The target is a bacterial cupin, or possibly one domain of it.

Target sequence: MAKLVDQPAQIKTTDHKIINEFIGRANSKTSSVSIALLESPVGWKEPGQVPGFAEYSVVLEGILHVETKTGSFDVNAGQAIIVEKDEWVRYSTPKKWTKYLAVCIPAFSPDKVYQDE

Starting antibody Fv, numbered sequentially along each chain: VH: QVQLLESGGKLVKPGGSLRLSCAASGFTFSDYSMIWIRQAPGKGLEWISYIYLYGGTAIYADSLMGRFTISRDNAKNSLYLQMNSLRTEDTAVYYCARERGIEYGGYKIAVGFDHWGQGTLVTVSS VL: DIVMTQSPLSLPVTPGEPASISCRSSQSFNPNDEFQYLEWYLQKPGQSPQLLIYLASERFSGVPDRFSGSGSGTDFTLKISRVEAEDAGVYYCMQDRFNSLTFGGGTKVEIK

Structure prediction before any mutation:
Amino acid sequence: MAKLVDQPAQIKTTDHKIINEFIGRANSKTSSVSIALLESPVGWKEPGQVPGFAEYSVVLEGILHVETKTGSFDVNAGQAIIVEKDEWVRYSTPKKWTKYLAVCIPAFSPDKVYQDE
Amino acid sequence: QVQLLESGGKLVKPGGSLRLSCAASGFTFSDYSMIWIRQAPGKGLEWISYIYLYGGTAIYADSLMGRFTISRDNAKNSLYLQMNSLRTEDTAVYYCARERGIEYGGYKIAVGFDHWGQGTLVTVSS
Amino acid sequence: DIVMTQSPLSLPVTPGEPASISCRSSQSFNPNDEFQYLEWYLQKPGQSPQLLIYLASERFSGVPDRFSGSGSGTDFTLKISRVEAEDAGVYYCMQDRFNSLTFGGGTKVEIK
């Protein structure tokens, strides 16, 4: 059965990252997957984390910088990156305002994220 | 103890300029987004400008039409508001405040302005 | 442009009685948002504003449990279960959902 999601749920942050969750635990009550459209200002950086979910990111505009234990990537518009669950990762947008789509499997949940200090 | 102290308010003629300062102490200033809010005599609160943690990124109330500039100096624990082309309707007490954030799955979500300064009075009059 | 409309504008209350203040947004918050980014502030006479409620319903540290916030979408309410003399002042709602900040016009609570 198809279900229209009329609008995203939004998370408002103090660092001006805009998070629009279309599918996930909050907006669509979906636990198997989350899909969010994200906008990160230039200079945005989050702490390193070890998520209990896999994350698939598709960059629509700008450049997403992804740091892992074994190296780092600049994911340009039109590219994507796969980060497996339980791997350390740190995301940032040091060069450009960036818009990207993030898919988490299972759905994003704050209790499935471990962060460094 | 967290303290915010505004200064620089005074009487200025229309068309003049004025710079307000907000001195911060008792917390790690560079970890907080900051805001300017004003209150005209006998009126309600009006948001002026907001400055984020990173890179001097700021947003402004549309009503200011580019006349005001927010800035911060993290080394001096100070927030500033440069006001140009002042008008009589800019007469107000100007407050600075810091934004509280809480952790949520790798994000810091906005939860309100938990500390405000005492305000500084700007009077714009001929 | 987001407009936050408060009612009533003035609210005389007998001590010990309940009070209720309404705040209506010109644009609807998504009721499925994880959080409703609506705050309540109190400005006592001669003082700077102080935070009472954040995320529509969460009491800030040190705020008495007689204060409660509720609502989602367009309609938000602040309630004081038993008004005390120190509750006098002007109450403001504020939205922080739409990449701007907008205060309501204020509700003056007077103790009679």

Every structure and binding effect described here is a computed prediction, and none has been measured.

Round 1. What happens when heavy Leu53 goes to Ile and heavy Tyr107 to Gln?

Result: Both swaps together are predicted to be tolerated, so the starting design remains the baseline, the best design so far. In CDR-H2, Ile53 still rests on target Asp15 and gains a backbone hydrogen bond with target Thr14, while heavy Ser33 loses its own. In CDR-H3, Gln107 keeps tyrosine's contact with target Ile19 but trades Phe108 for a hydrogen bond to Glu46. Gains and losses may cancel.

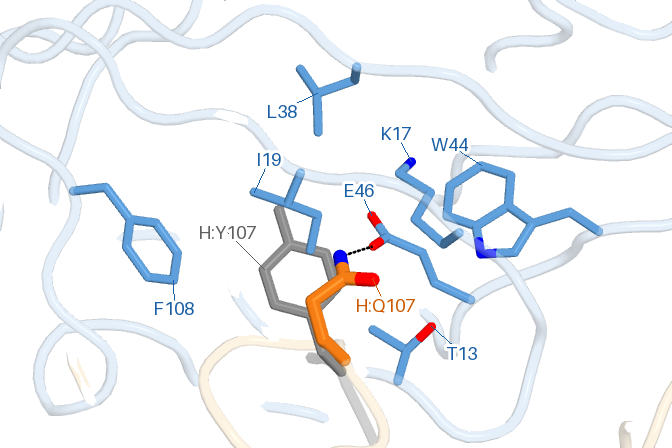
Heavy Tyr107 (old, gray) to Gln (new, orange), with target residues including Ile19, Glu46 and Phe108 in blue. Throughout, dashed lines are the polar contacts of just the one model drawn; only those that persist from model to model count as bonds in the text.

Round 2. How does the baseline respond to heavy Tyr107 to Glu with light Arg97 to Asp?

Result: The pair is predicted to diminish binding and is dropped. Tyr107 lay against target Ile19 and Phe108, and Arg97 of CDR-L3 hydrogen-bonded to target Gln10. The variant cannot be placed reliably. Unlike neutral glutamine, glutamate at 107 could be repelled by target Glu46, though either swap may be responsible.

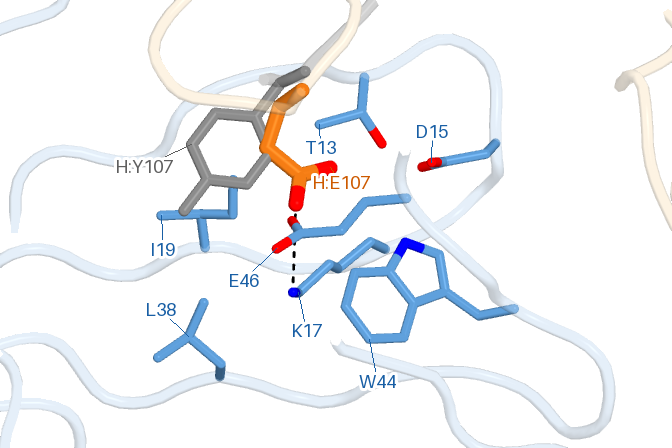
Heavy Tyr107 to Glu, with target Lys17, Ile19 and Glu46.

Round 3. What comes of heavy Gly106 to Phe and light Asn30 to Asp?

Result: Predicted binding diminishes sharply, and the baseline stands. Gly106 only grazed target Glu46 and Gln115. Asn30, in CDR-L1, touched target Gln7 and hydrogen-bonded to Asn27 and the Pro8 backbone. No dependable pose emerges, but aspartate lacks asparagine's side-chain hydrogen-bond donor, and a phenyl ring might crowd position 106.

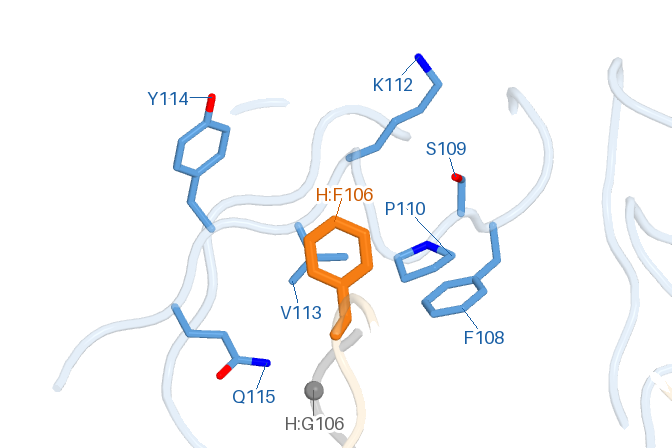
Heavy Gly106 to Phe, overlaid on the earlier pose, with target Phe108, Val113 and Gln115.

Round 4. What does light Phe98 to Pro do on its own?

Result: This swap is predicted to boost binding and enters the baseline. Phenylalanine had no consistent partner, whereas proline sits against target Gln10 and Lys12. That lysine also gains a salt bridge from heavy Glu99 and packing from heavy Ala110. The compact, rigid ring may shape CDR-L3 so that both chains close around it.

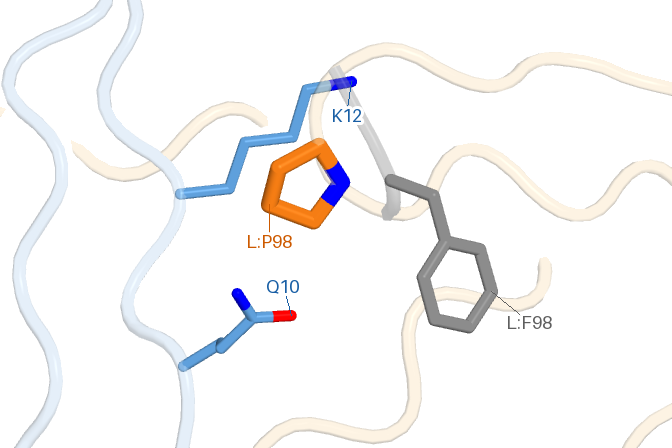
Light Phe98 to Pro, with target Gln10 and Lys12.

Round 5. How do heavy Tyr52 to Pro and light Phe35 to Tyr fare?

Result: They are predicted to be very damaging, and neither is kept. Tyr52 packed against target His16 and hydrogen-bonded to it, while Phe35 covered target Ile11. The new arrangement is uncertain. Proline could distort the CDR-H2 backbone, or the added hydroxyl could sit poorly beside a hydrophobic isoleucine.

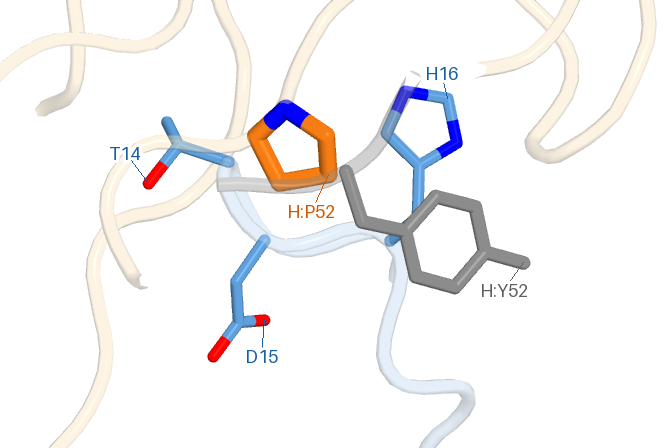
Heavy Tyr52 to Pro, with target Thr14, Asp15 and His16.

Round 6. What if light Asp33 goes to Asn while light Pro98 returns to Phe?

Result: Predicted binding is about unchanged, so the baseline stays. Asn33, in CDR-L1, meets target Ala9 and the Gln10 backbone just as aspartate did. Phe98 touches target Gln10 and Ile18 but leaves Lys12. Since proline beat phenylalanine in round 4, Asn33 may be compensating, though its contacts do not show how.

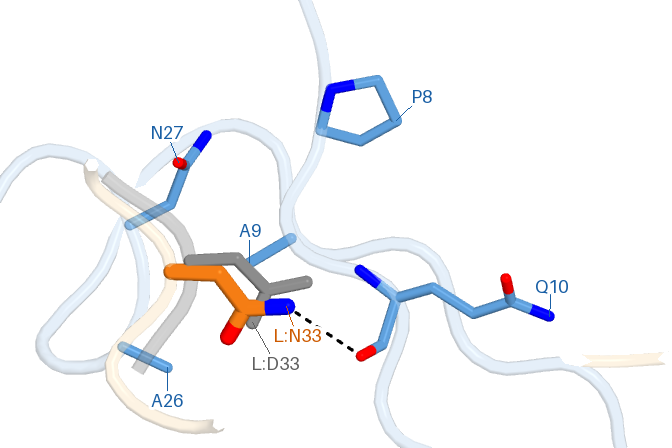
Light Asp33 to Asn, with target Ala9, Gln10 and Asn27.

Round 7. What is the effect of light Asp96 to Tyr?

Result: This single swap is predicted to diminish binding severely and is discarded. Asp96, in CDR-L3, held target Lys12 through a salt bridge and a backbone hydrogen bond. With tyrosine there, the complex has no trustworthy pose. A bulky, neutral ring cannot pair with the lysine's charge, which suggests that this acid is an anchor.

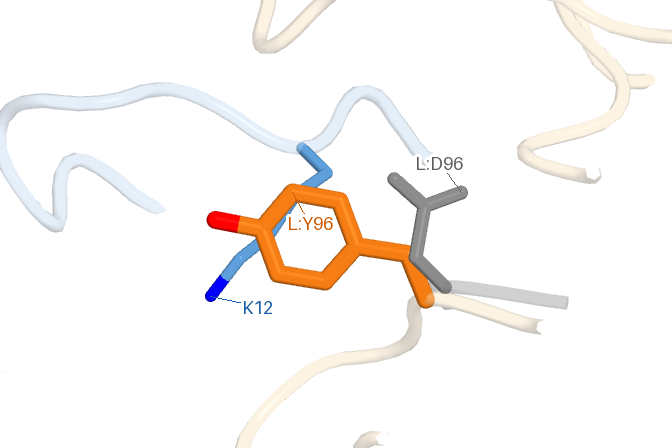
Light Asp96 to Tyr, with target Lys12.

Round 8. Where do heavy Ile59 to Glu and light Asn32 to Asp lead?

Result: The combination is predicted to be strongly damaging, leaving the baseline in place. Ile59 of CDR-H2 had no regular target contact, and Asn32 of CDR-L1 bonded to target Lys29 through its backbone. Both swaps add negative charge, but the variant's position is unresolved and the old contacts do not explain the loss.

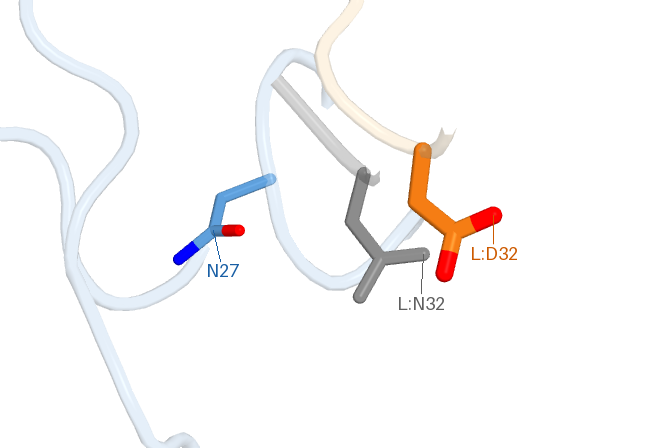
Light Asn32 to Asp, with target Asn27.

Round 9. What follows from heavy Gly106 to Pro with light Asp33 to Asn?

Result: Together they are predicted to boost binding greatly, and both join the baseline. Where glycine hardly reached the target, Pro106 packs against Glu46, Gln49 and Phe108. Neighbouring heavy Gly105 gains a backbone hydrogen bond to target Gln115, although CDR-H2 loses some packing on Thr14 and Trp44. Asn33 keeps aspartate's contacts with target Ala9 and Gln10. Proline may fill a hollow and stiffen CDR-H3, but neither swap is tested alone.

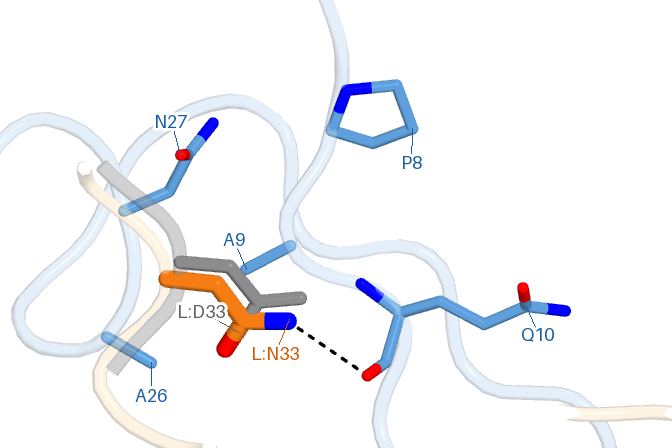
Light Asp33 to Asn, with target Pro8, Ala9 and Gln10.

Round 10. What happens with heavy Ser33 to Arg and light Asn32 to Asp?

Result: Binding is predicted to diminish, so neither carries forward. Ser33, in CDR-H1, hydrogen-bonded to the target Thr14 backbone. Arginine gives that up and brings a positive charge near target Lys12, a likely source of repulsion. Asp32 loses the backbone bond to target Lys29, and light Asn30 slips off Gln7 and Pro8, so both chains may contribute.

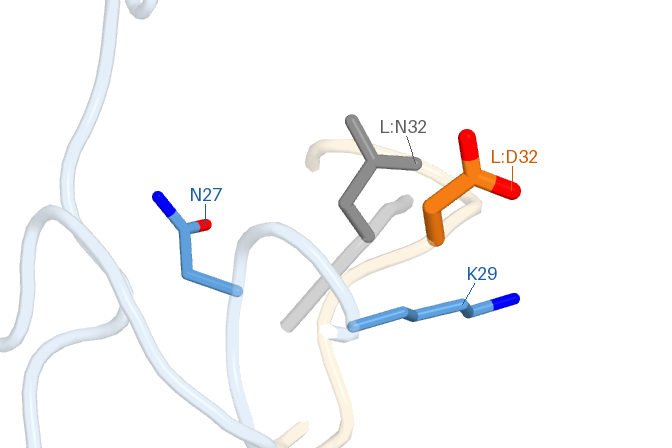
Light Asn32 to Asp, with target Asn27 and Lys29.

Round 11. How does the design take heavy Glu103 to Gly and light Asn30 to Phe?

Result: These swaps are predicted to be highly damaging and are set aside. Glu103 merely brushed target Gln115, while Asn30 hydrogen-bonded to target Pro8 and Asn27. The variant has no settled pose. Phenylalanine's ring cannot make those bonds, and glycine might also loosen CDR-H3.

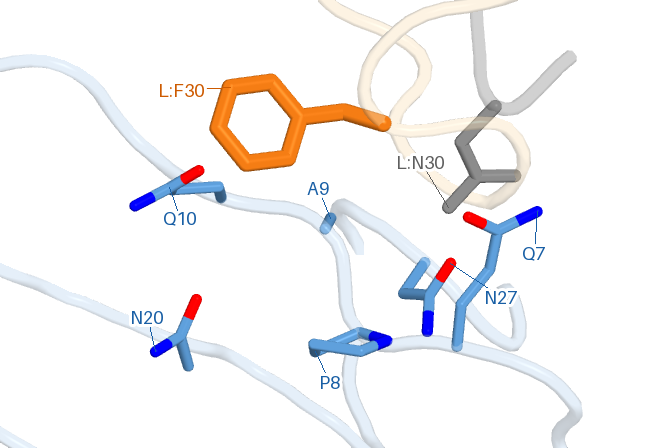
Light Asn30 to Phe, overlaid on the earlier pose, with target Gln7, Pro8 and Asn27.

Round 12. What about heavy Tyr54 to Asp with heavy Tyr104 to Leu?

Result: A steep fall in binding is predicted, and the baseline holds. Tyr54 of CDR-H2 leaned on target Asp15, and Tyr104 of CDR-H3 on target Phe108 and Pro110. New contacts cannot be assigned with confidence. Aspartate would put like charges side by side, and leucine lacks a flat face for the two target rings.

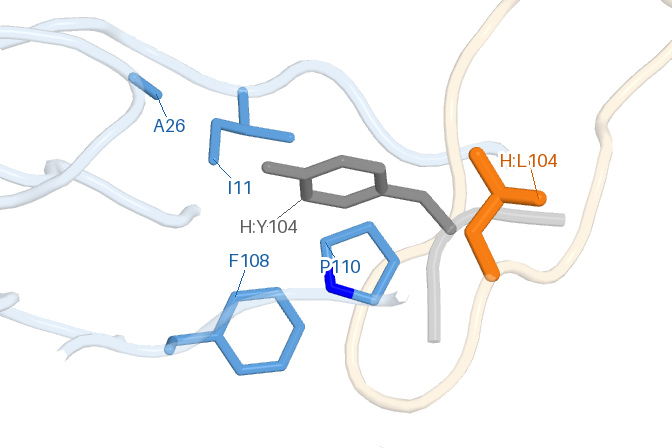
Heavy Tyr104 to Leu, overlaid on the earlier pose, with target Phe108 and Pro110.

Round 13. What do heavy Tyr52 to Thr and light Tyr37 to His bring?

Result: The pair is predicted to be advantageous and forms the new baseline. Thr52 still contacts target His16, now joined by heavy Ile59, perhaps because the smaller side chain makes room. In CDR-L1, His37 keeps tyrosine's packing on target Lys12 and the bond to its backbone, but lets go of Gln10 and Ile11. Light Asp96 loses its backbone bond, while heavy Glu99 and Pro106 reach target Thr14 and Val113, respectively. The credit cannot be divided between the swaps.

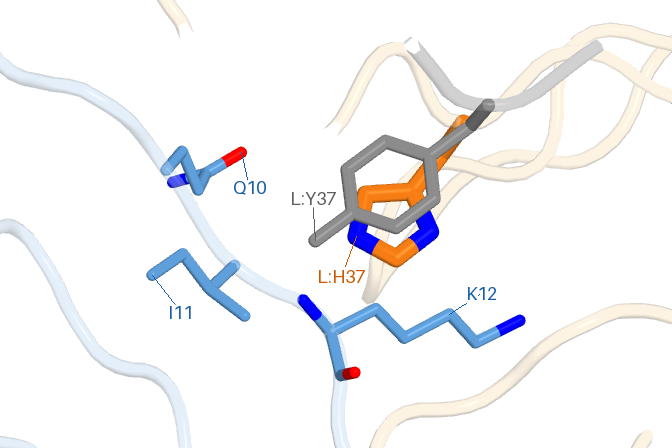
Light Tyr37 to His, with target Gln10, Ile11 and Lys12.

Round 14. What changes with heavy Tyr54 to Ile and light Arg97 to Thr?

Result: They are predicted to be tolerated, without displacing the baseline. Tyr54 packed on target Asp15 and Gly43 and bonded to the Asp15 backbone, whereas isoleucine only skims Val42 and Gly43. Arginine and threonine at 97 both sit at the fringe of target Lys12. Neither original side chain seems essential here, so the acids in rounds 2 and 12 may have mattered more than losing these residues.

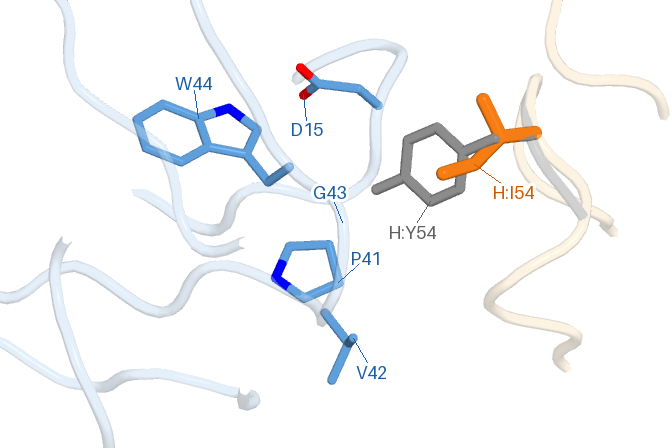
Heavy Tyr54 to Ile, with target Asp15, Val42 and Gly43.

Round 15. How do light Pro98 to Tyr and light Leu101 to Phe perform?

Result: The prediction is diminished binding, and both are dropped. Tyr98 retains target Gln10 and Ile18 but loses proline's packing on Lys12 and its backbone bond to His16. The salt bridge from heavy Glu99 to Lys12 also disappears. Position 101 scarcely meets the target with either residue. As in round 4, an aromatic ring at 98 seems less suited to enclosing the lysine, though Phe101 may contribute.

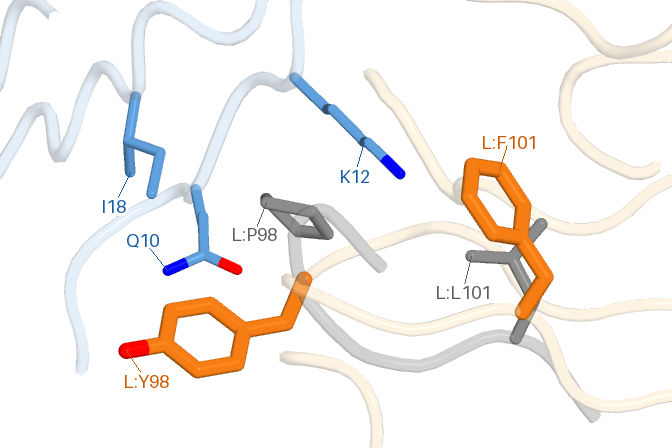
Light Pro98 to Tyr and Leu101 to Phe, with target Gln10, Lys12 and Ile18.

Round 16. What does heavy Leu53 to Ile do by itself?

Result: It is predicted to leave binding much as it was, and the baseline keeps leucine. Both isomers rest against target Asp15, although heavy Ala110 loses its packing on Thr14. This position appears indifferent to where the side chain branches.

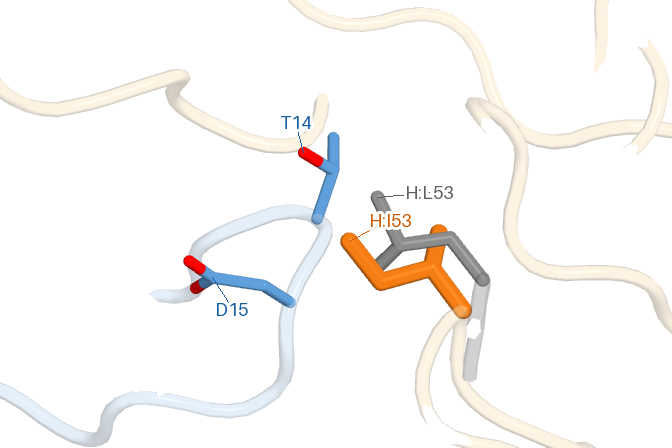
Heavy Leu53 to Ile, with target Thr14 and Asp15.

Round 17. What comes of heavy Ile59 to Leu with light Asn30 to Phe?

Result: This pairing is predicted to be damaging and is not kept. Leu59 preserves the contact with target His16. Phe30 still touches target Gln7 but forfeits the hydrogen bonds to Asn27 and the Gln7 and Pro8 backbone, and light Asn33 loses its bond to Gln10. That broken polar network is the likelier cause.

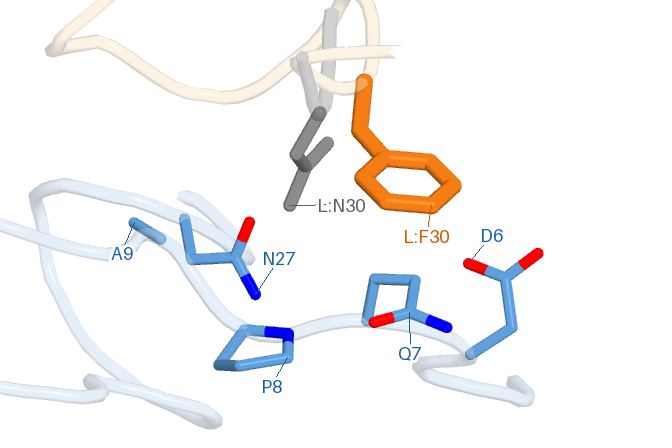
Light Asn30 to Phe, with target Gln7, Pro8 and Asn27.

The best design is the round 13 baseline, predicted to bind far better than the start and with a confidently modelled interface. It carries heavy Tyr52 to Thr and Gly106 to Pro, plus light Asp33 to Asn, Tyr37 to His and Phe98 to Pro.

Final sequence: VH: QVQLLESGGKLVKPGGSLRLSCAASGFTFSDYSMIWIRQAPGKGLEWISYITLYGGTAIYADSLMGRFTISRDNAKNSLYLQMNSLRTEDTAVYYCARERGIEYGPYKIAVGFDHWGQGTLVTVSS VL: DIVMTQSPLSLPVTPGEPASISCRSSQSFNPNNEFQHLEWYLQKPGQSPQLLIYLASERFSGVPDRFSGSGSGTDFTLKISRVEAEDAGVYYCMQDRPNSLTFGGGTKVEIK

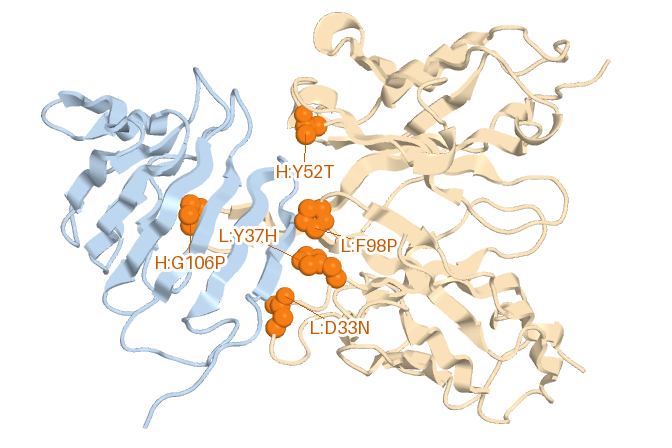
The final complex, with the target pale blue, the binder pale orange and the changed side chains as orange spheres.

The predictions favor a binder centred on target Lys12, with acids at light 96 and heavy 99 meeting its charge and light His37 and Pro98 packed alongside. Heavy Lys108 and Ala110 pair backbone to backbone with target Thr14 and Lys12, helped by a small hydrogen-bonding residue at heavy 33. Light 30 and 33 suit asparagines that bond to the target backbone from Gln7 to Gln10. Around target Phe108, the favored set is proline at heavy 106 flanked by tyrosines at 104 and 107, while compact, uncharged residues at heavy 52 and 59 cover target His16. Heavy 53 and 54 and light 97 allow some variation among uncharged side chains.

The clearest thing to avoid is trading light Asp96 for a bulky neutral residue. On the weaker evidence of paired swaps, the predictions also discourage replacing light Asn30, bringing positive charge near target Lys12, and adding acids at heavy 54, 59 or 107 or light 32 or 97.